# Nanobody mutations against a molybdate transport protein

The target is the periplasmic component of the ABC-type molybdate transport system from Candidatus Regiella insecticola.

Target sequence: MFSMKGKGMKYPWAKWILGIALAYAWGVPAIAEGKITVFAAVSLTNALKDISKQYQMETQIEVVVLYDSSFKLAKKIAEEETLADLFISADQQSMDYLAEKESIIAASRYTLLSNELVLVAPIDNNIYNVAIDKQTNWKNLLDGGLLALGDFDHVPAGIYAKQALEYWEAWPMLEQKIVRTNNVRATLALVELAKVPLGIVYGSDAITTDRVRVVGVFPDQSHKPIEYPMAIINGHDNPNVNAFYAYLKSPTASTIFKNNGFSVVKK

Starting nanobody, numbered sequentially: QLQLVESGGGLVQAGGSLRLSCTASGSAYLLGWFRQGPGKEREFVAYIIWFYGLTYYADSVKGRFTISRDNAKNTLYLQMNSLKSEDTAVYYCAAALSSSPERWDVWGKGTRVTVSS

Modelled complex:
Amino acid sequence: MFSMKGKGMKYPWAKWILGIALAYAWGVPAIAEGKITVFAAVSLTNALKDISKQYQMETQIEVVVLYDSSFKLAKKIAEEETLADLFISADQQSMDYLAEKESIIAASRYTLLSNELVLVAPIDNNIYNVAIDKQTNWKNLLDGGLLALGDFDHVPAGIYAKQALEYWEAWPMLEQKIVRTNNVRATLALVELAKVPLGIVYGSDAITTDRVRVVGVFPDQSHKPIEYPMAIINGHDNPNVNAFYAYLKSPTASTIFKNNGFSVVKK
Amino acid sequence: QLQLVESGGGLVQAGGSLRLSCTASGSAYLLGWFRQGPGKEREFVAYIIWFYGLTYYADSVKGRFTISRDNAKNTLYLQMNSLKSEDTAVYYCAAALSSSPERWDVWGKGTRVTVSS
């Protein structure tokens, strides 16, 4: 500490030295020496909460995550000044947008996870094992009710659902029997509350509650791959960010992702 | 390198029961049982979607066979009840690493089941 702190600020360099001395004199706690800001798809909420908690316990580095739809986050990163260090998308299209805007470090783009499209029913429902193919009797399964899915113009889970239903040639019969929701968790909520007999969500969403049952899985060939790319934001490749990026690929993080219903892409 | 090891095959009288086991050395999306009888092509018996526990059976075994799993032991089971001479076959454990049920990537060596009259 400078013993001259009460002598005013006659010397411009004294502000800098005083600030440094005060930082040393306060006995700064051993935690939170750095902060990592992640913009992530809302579907990653549970997994990243657990991963961030584990990482902070091991390293003392704070990880702060802002959750929203992937394209909304991508637009913020490309068009606004943000604190984002890392972006984890629920689709390749949102990451493509950022790459086109030169907002990411291209070499850091990595497909981290995949997911499944699943058919869910309320837990008290009598629907159990549905083979999803051209022979699926959707009329009988719905029994006069509606099928819930995300808005197929904008919600990724709804877009994938439409692709799958088109692949099995079921869309023309079903399109007038759909409840369109604002996001995949709103779809899940309608099924949890038994407001609809069936909904289409991600496998990772279905496991967050015991009020629904997974009754079928849409085969991979019926929709585009459900992939979660990550990338470091341009200008943000510092040691703390690089270490967390590597941690997301670690066996510890992989176990947490798998426990949350994601498939880990190994390359 | 995922490996599958079957056990539990043997000789059993018609009407009897037998339980097959398959221990996996790693993770798979699907695990299932196939069989190949004398002079026949390999045919599907049952599979499970590991994470969800969803089970699917061939019509010829529904109600008699039960597929199940033990996550802690990473082991797949096939409980075979009310066995018939037609069930005589080499039983193979198989794994799919993706969600496509038409593609099975890893196969065990098989275990022989003989059902005698």

Every gain, loss and unchanged result here, like every structure, is computed rather than measured.

## Trial 1

Problem: The binder's Tyr29 hydrogen-bonds to and rests against target Glu116. What does Tyr29→His do?

Solution: It gives a better predicted binder, which becomes the working design. His29 keeps the bond, though both it and binder Tyr52 lose their packing against Glu116. The benefit may come from new hydrogen bonds linking binder Ser100 and Glu102 to target Gln221.

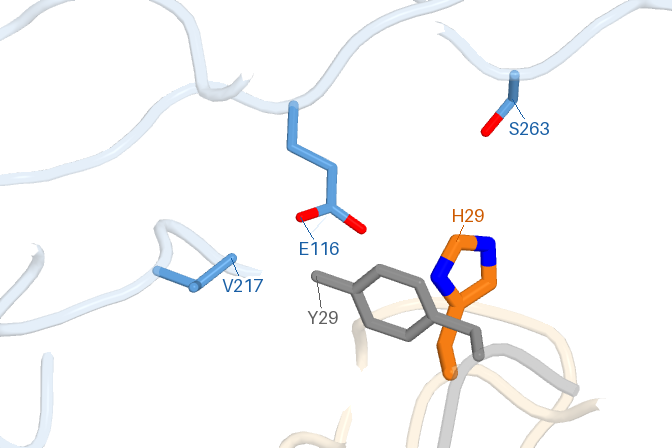
Tyr29→His, with the old side chain gray, the new one orange, and target Glu116, Val217 and Ser263 blue. Here and below, any dashes link polar atoms that lie close in one sampled model; the description keeps to bonds found in a majority of the models.

## Trial 2

Problem: Binder Tyr52 hydrogen-bonds to target Glu116 and nestles against Val118, Gly203, Val214 and Val217. How does Tyr52→His fare?

Solution: The predicted loss is large. No reliable binding pose emerges, perhaps because the smaller, more polar ring covers the valines poorly.

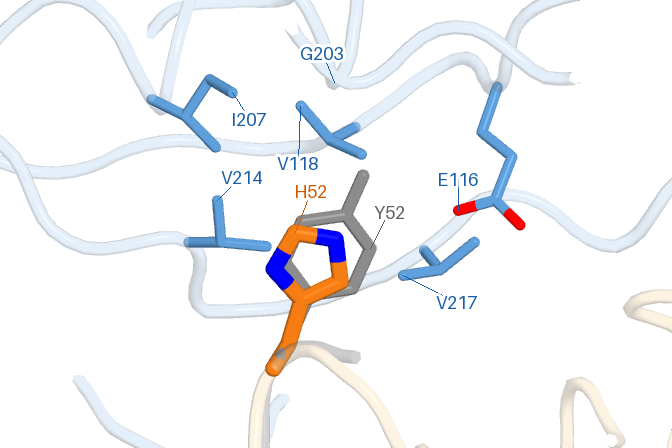
Tyr52→His overlaid on the earlier pose, with target Glu116, Val118 and Val214.

## Trial 3

Problem: Binder Leu54 lies along the target strand at Val214, Val215 and Gly216. What follows from Leu54→Gly?

Solution: The variant is expected to be a much weaker binder. Its placement is uncertain; glycine presumably leaves the strand uncovered and loosens the binder's loop.

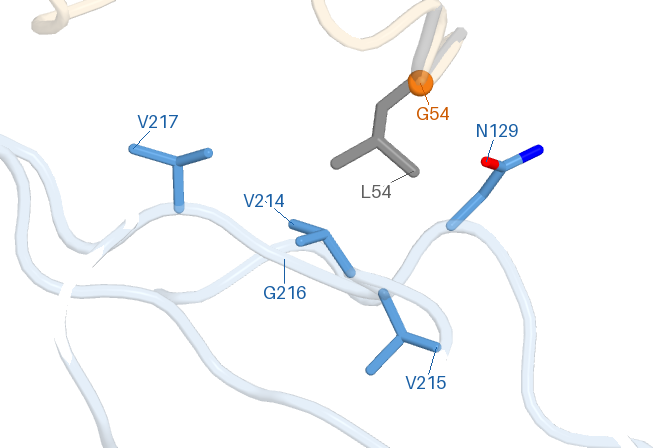
Leu54→Gly overlaid on the earlier pose, with target Val214, Val215 and Gly216.

## Trial 4

Problem: Binder Tyr52 touches three target valines and bonds to Glu116. What about Tyr52→Leu?

Solution: This is a far poorer predicted binder, with no dependable pose. Leucine is hydrophobic, but the site probably also needs tyrosine's reach or hydroxyl.

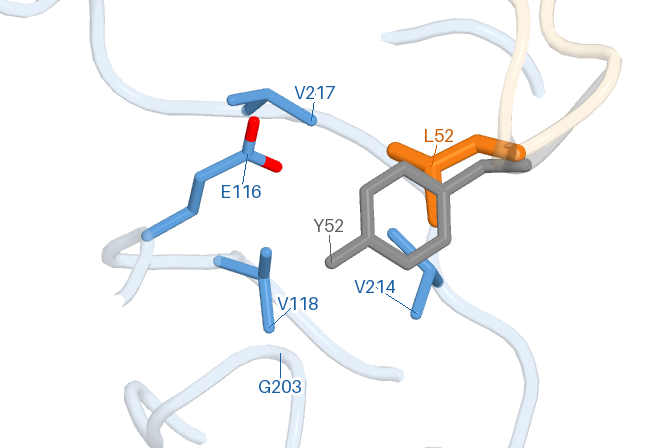
Tyr52→Leu overlaid on the earlier pose, with target Glu116, Val118 and Val217.

## Trial 5

Problem: Binder Ser99 hydrogen-bonds with target Asp220 through backbone and side-chain atoms. How does Ser99→Asp compare?

Solution: A large predicted loss results. The binder cannot be placed confidently, plausibly because target Asp220 and Glu116 repel the added negative charge.

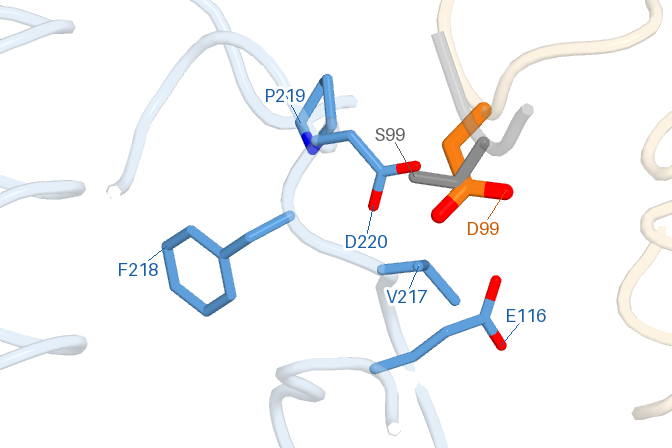
Ser99→Asp near target Glu116 and Asp220.

## Trial 6

Problem: Binder Pro101 rests on Pro219 in a target loop. What does Pro101→Val change?

Solution: It makes a poorer predicted binder, whose pose is unresolved. Proline's ring may hold the binder's loop in a shape that valine cannot maintain.

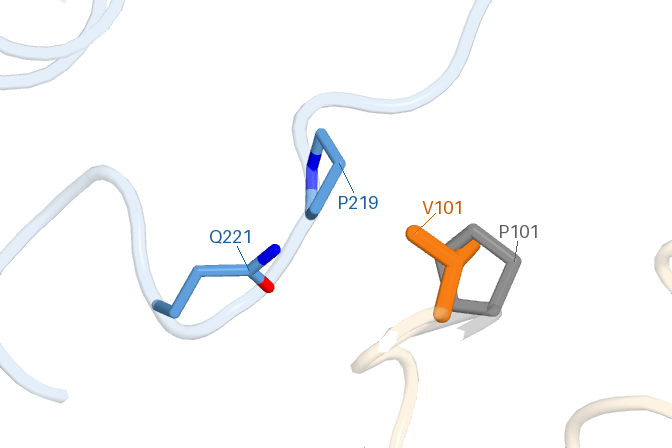
Pro101→Val beside target Pro219 and Gln221.

## Trial 7

Problem: Given binder Ser99's bonds to target Asp220, what comes of Ser99→Glu?

Solution: A much weaker binder is expected, and no trustworthy pose appears. The longer side chain probably still leaves a negative charge among the target's acids.

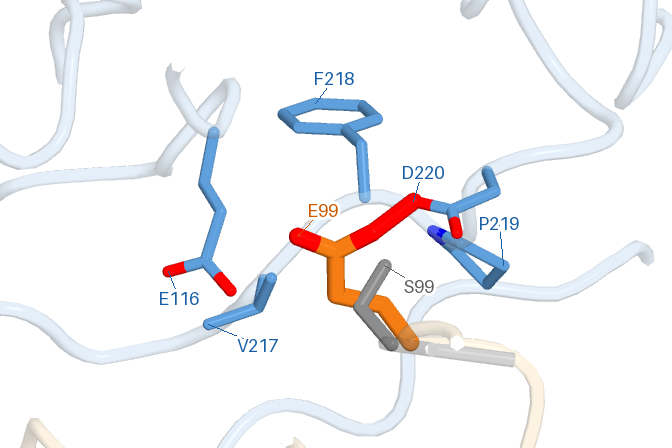
Ser99→Glu near target Glu116 and Asp220.

## Trial 8

Problem: Binder Ser99 uses its backbone in bonding to target Asp220. How does Ser99→Pro fare?

Solution: It brings a large predicted loss and leaves the pose uncertain. Proline lacks a backbone NH and restricts loop geometry, either of which could disrupt that bond.

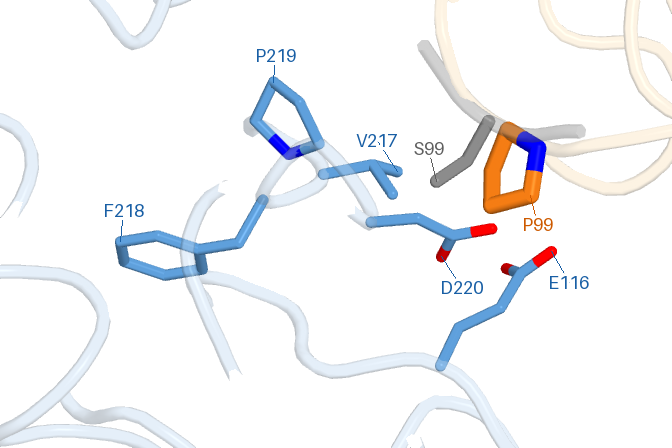
Ser99→Pro near target Pro219 and Asp220.

## Trial 9

Problem: Binder Tyr52 reaches acidic Glu116 and nearby valines on the target. What does Tyr52→Lys do?

Solution: The result is a far poorer predicted binder without a settled pose. Lysine could pair with glutamate, but burying its charge among valines is probably costly.

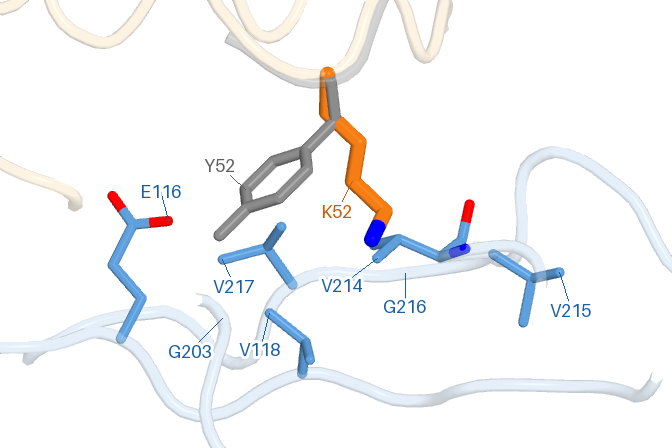
Tyr52→Lys overlaid on the earlier pose, with target Glu116, Val118 and Val214.

## Trial 10

Problem: Binder Ser100 hydrogen-bonds to Gln221 in a target helix. What follows from Ser100→Leu?

Solution: There is a predicted loss. Leu100 leans on Gln221 without bonding, while binder Glu102 loses its bond to Gln221 and binder Ser99 its backbone bond to target Asp220. Packing seems a poor exchange for this polar network.

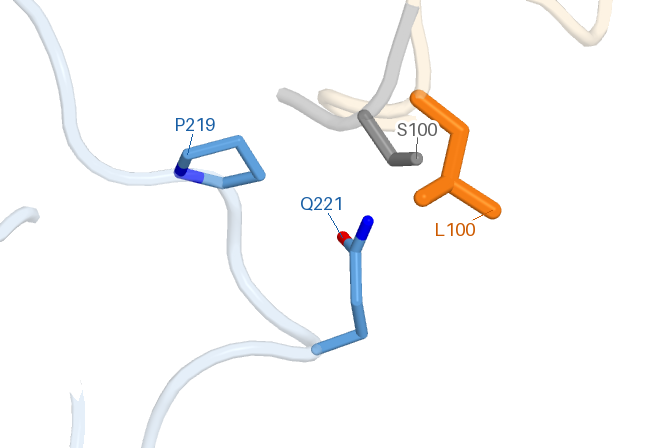
Ser100→Leu beside target Pro219 and Gln221.

## Trial 11

Problem: Binder Ser98 only grazes target Asp220. How does Ser98→His compare?

Solution: It is expected to be a stronger binder and becomes the working design. Histidine also just brushes Asp220, so the contacts do not explain the gain.

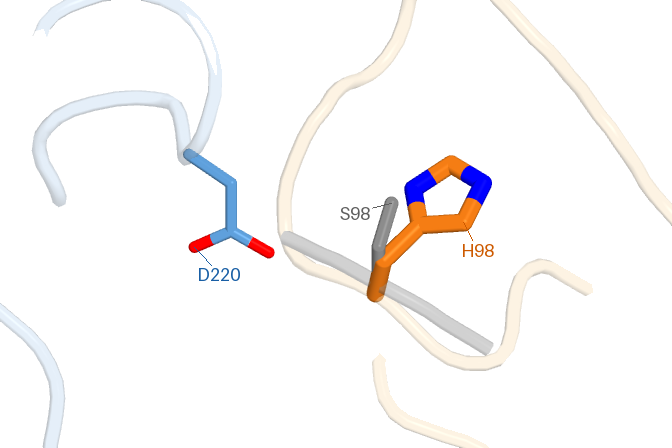
Ser98→His near target Asp220.

## Trial 12

Problem: Binder Phe51 sits against target Ile207. What does Phe51→Arg change?

Solution: It yields a predicted gain and is carried forward. Arg51 forms a salt bridge with target Glu116, lies against Gly261 and hydrogen-bonds to that glycine's backbone. These interactions likely outweigh the lost hydrophobic contact.

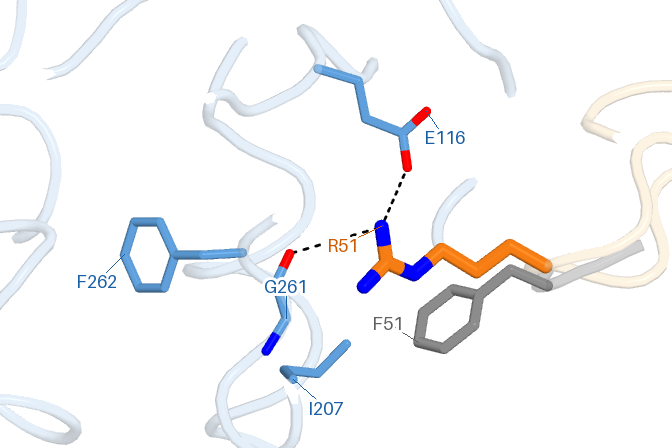
Phe51→Arg with target Glu116, Ile207 and Gly261.

## Trial 13

Problem: Binder Arg51 now engages target Glu116 and Gly261. What comes of Arg51→Ala?

Solution: The variant is a poorer predicted binder. Alanine makes no consistent target contact, suggesting that arginine's length and charge contribute.

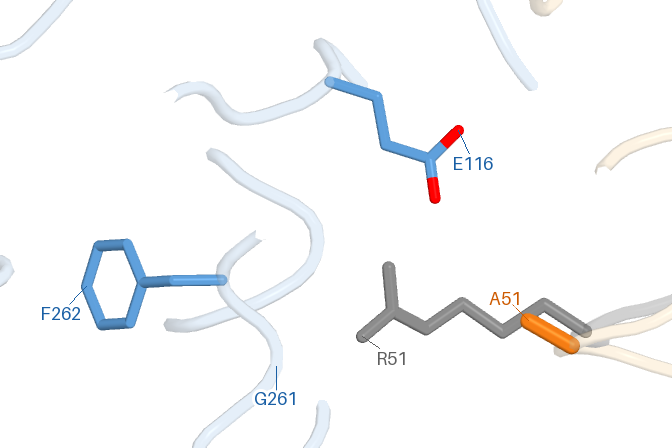
Arg51→Ala with target Glu116 and Gly261.

## Trial 14

Problem: Binder Tyr56 covers Val130 and Ala131 in a target loop and hydrogen-bonds to Val130's backbone. How does Tyr56→Lys fare?

Solution: A weaker binder is expected. Lysine still touches Ala131 and adds a salt bridge to target Asp133, which apparently cannot replace the lost Val130 contacts.

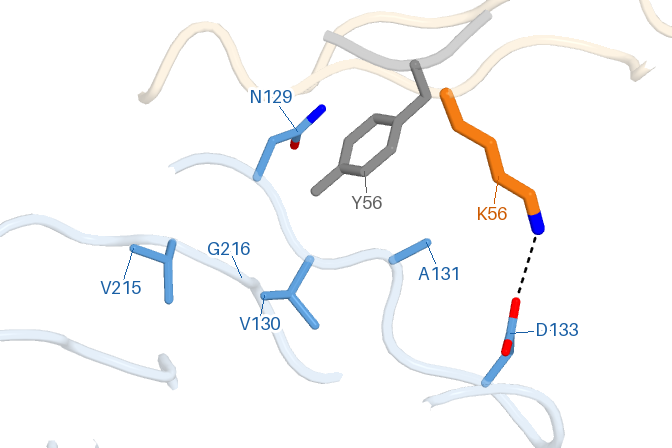
Tyr56→Lys with target Val130, Ala131 and Asp133.

## Trial 15

Problem: In the working design, Ser99 hydrogen-bonds to the backbone of target Asp220. What does Ser99→Tyr do?

Solution: It produces a better predicted binder and joins the working design. Tyr99 settles against target Glu116 and Val217, and its own backbone bonds to Asp220. An uncharged ring probably adds contact surface without repelling the acids.

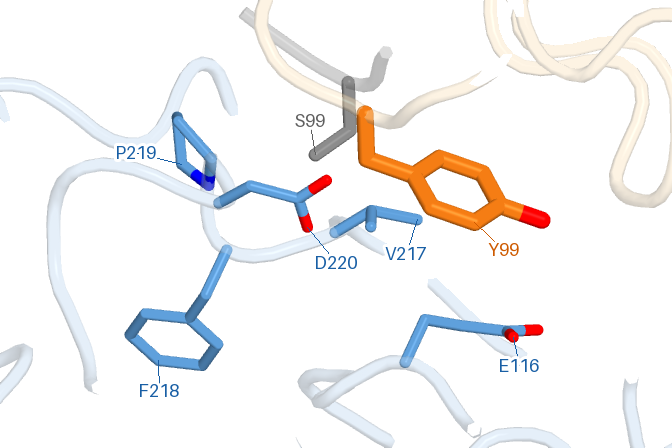
Ser99→Tyr with target Glu116, Val217 and Asp220.

## Trial 16

Problem: Binder Leu54 now touches target Asn129, Val215 and Gly216. What follows from Leu54→Phe?

Solution: The predicted loss is large. Phe54 additionally reaches target Val214 and Val217, and binder Tyr99 gains a backbone-to-backbone bond with target Asp220. However, binder Tyr56 loses its hold on target Val130 and Ala131, perhaps displaced by the bulkier ring.

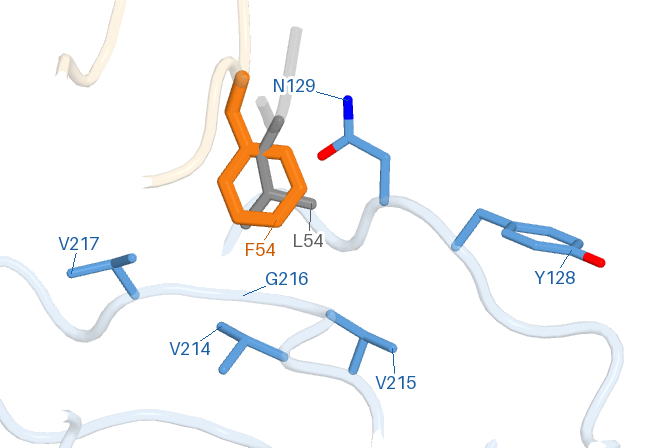
Leu54→Phe with target Asn129 and Val214 through Val217.

## Trial 17

Problem: Binder Tyr99 lies against target Glu116 and Val217, with a backbone bond to Asp220. How does Tyr99→Phe compare?

Solution: Predicted binding is essentially unchanged, and the working design keeps tyrosine. Phe99 preserves those contacts and also rests against Asp220, so the hydroxyl appears dispensable.

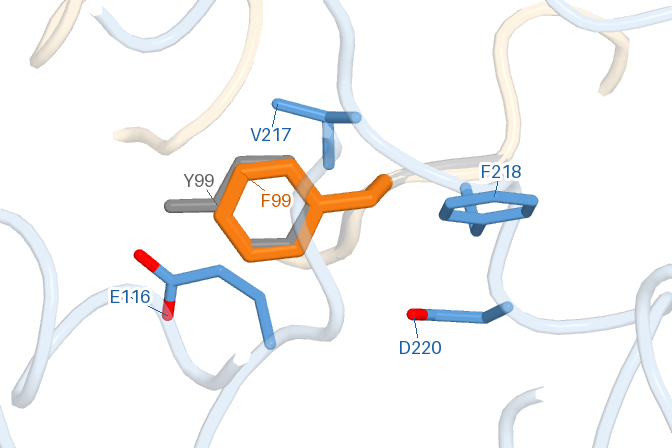
Tyr99→Phe with target Glu116, Val217 and Asp220.

## The final design and what the target favors

The best design carries Tyr29→His, Phe51→Arg, Ser98→His and Ser99→Tyr, and is a far better predicted binder than the start.

Final sequence: QLQLVESGGGLVQAGGSLRLSCTASGSAHLLGWFRQGPGKEREFVAYIIWRYGLTYYADSVKGRFTISRDNAKNTLYLQMNSLKSEDTAVYYCAAALHYSPERWDVWGKGTRVTVSS

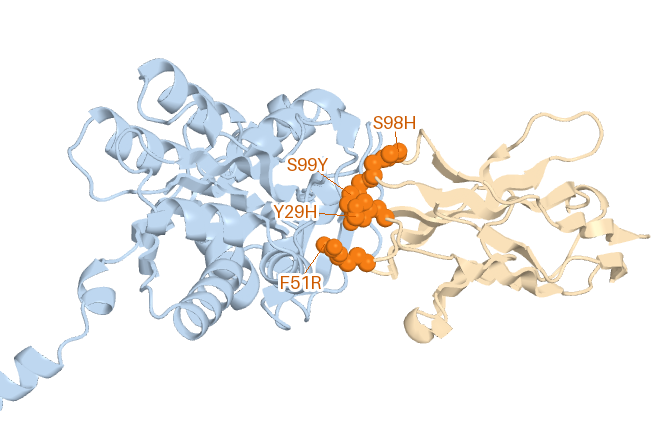
The final complex, with the target pale blue, the binder pale orange and the mutated side chains as orange spheres.

The predictions favor a binder that surrounds target Glu116 and covers the strand from Val214 to Val217. On the binder, that means a long, positive arginine at 51, tyrosine at 52 for both packing and hydrogen bonding, and an uncharged aromatic ring at 99. Medium-sized hydrophobic residues, Ile49 and Leu54, also lie on the strand, while Tyr56 holds the target loop at Val130 and Ala131.

They also favor keeping binder Pro101 against target Pro219, and polar Ser100 and Glu102 bonded to target Gln221. Histidines at binder positions 29 and 98 are preferred, though neither is a main contact in the final complex.

The predictions disfavor acids or proline at binder position 99, histidine, leucine or lysine at 52, and glycine or phenylalanine at 54. They also weigh against trading the hydrogen bonds at 56 and 100 for a new salt bridge or extra packing.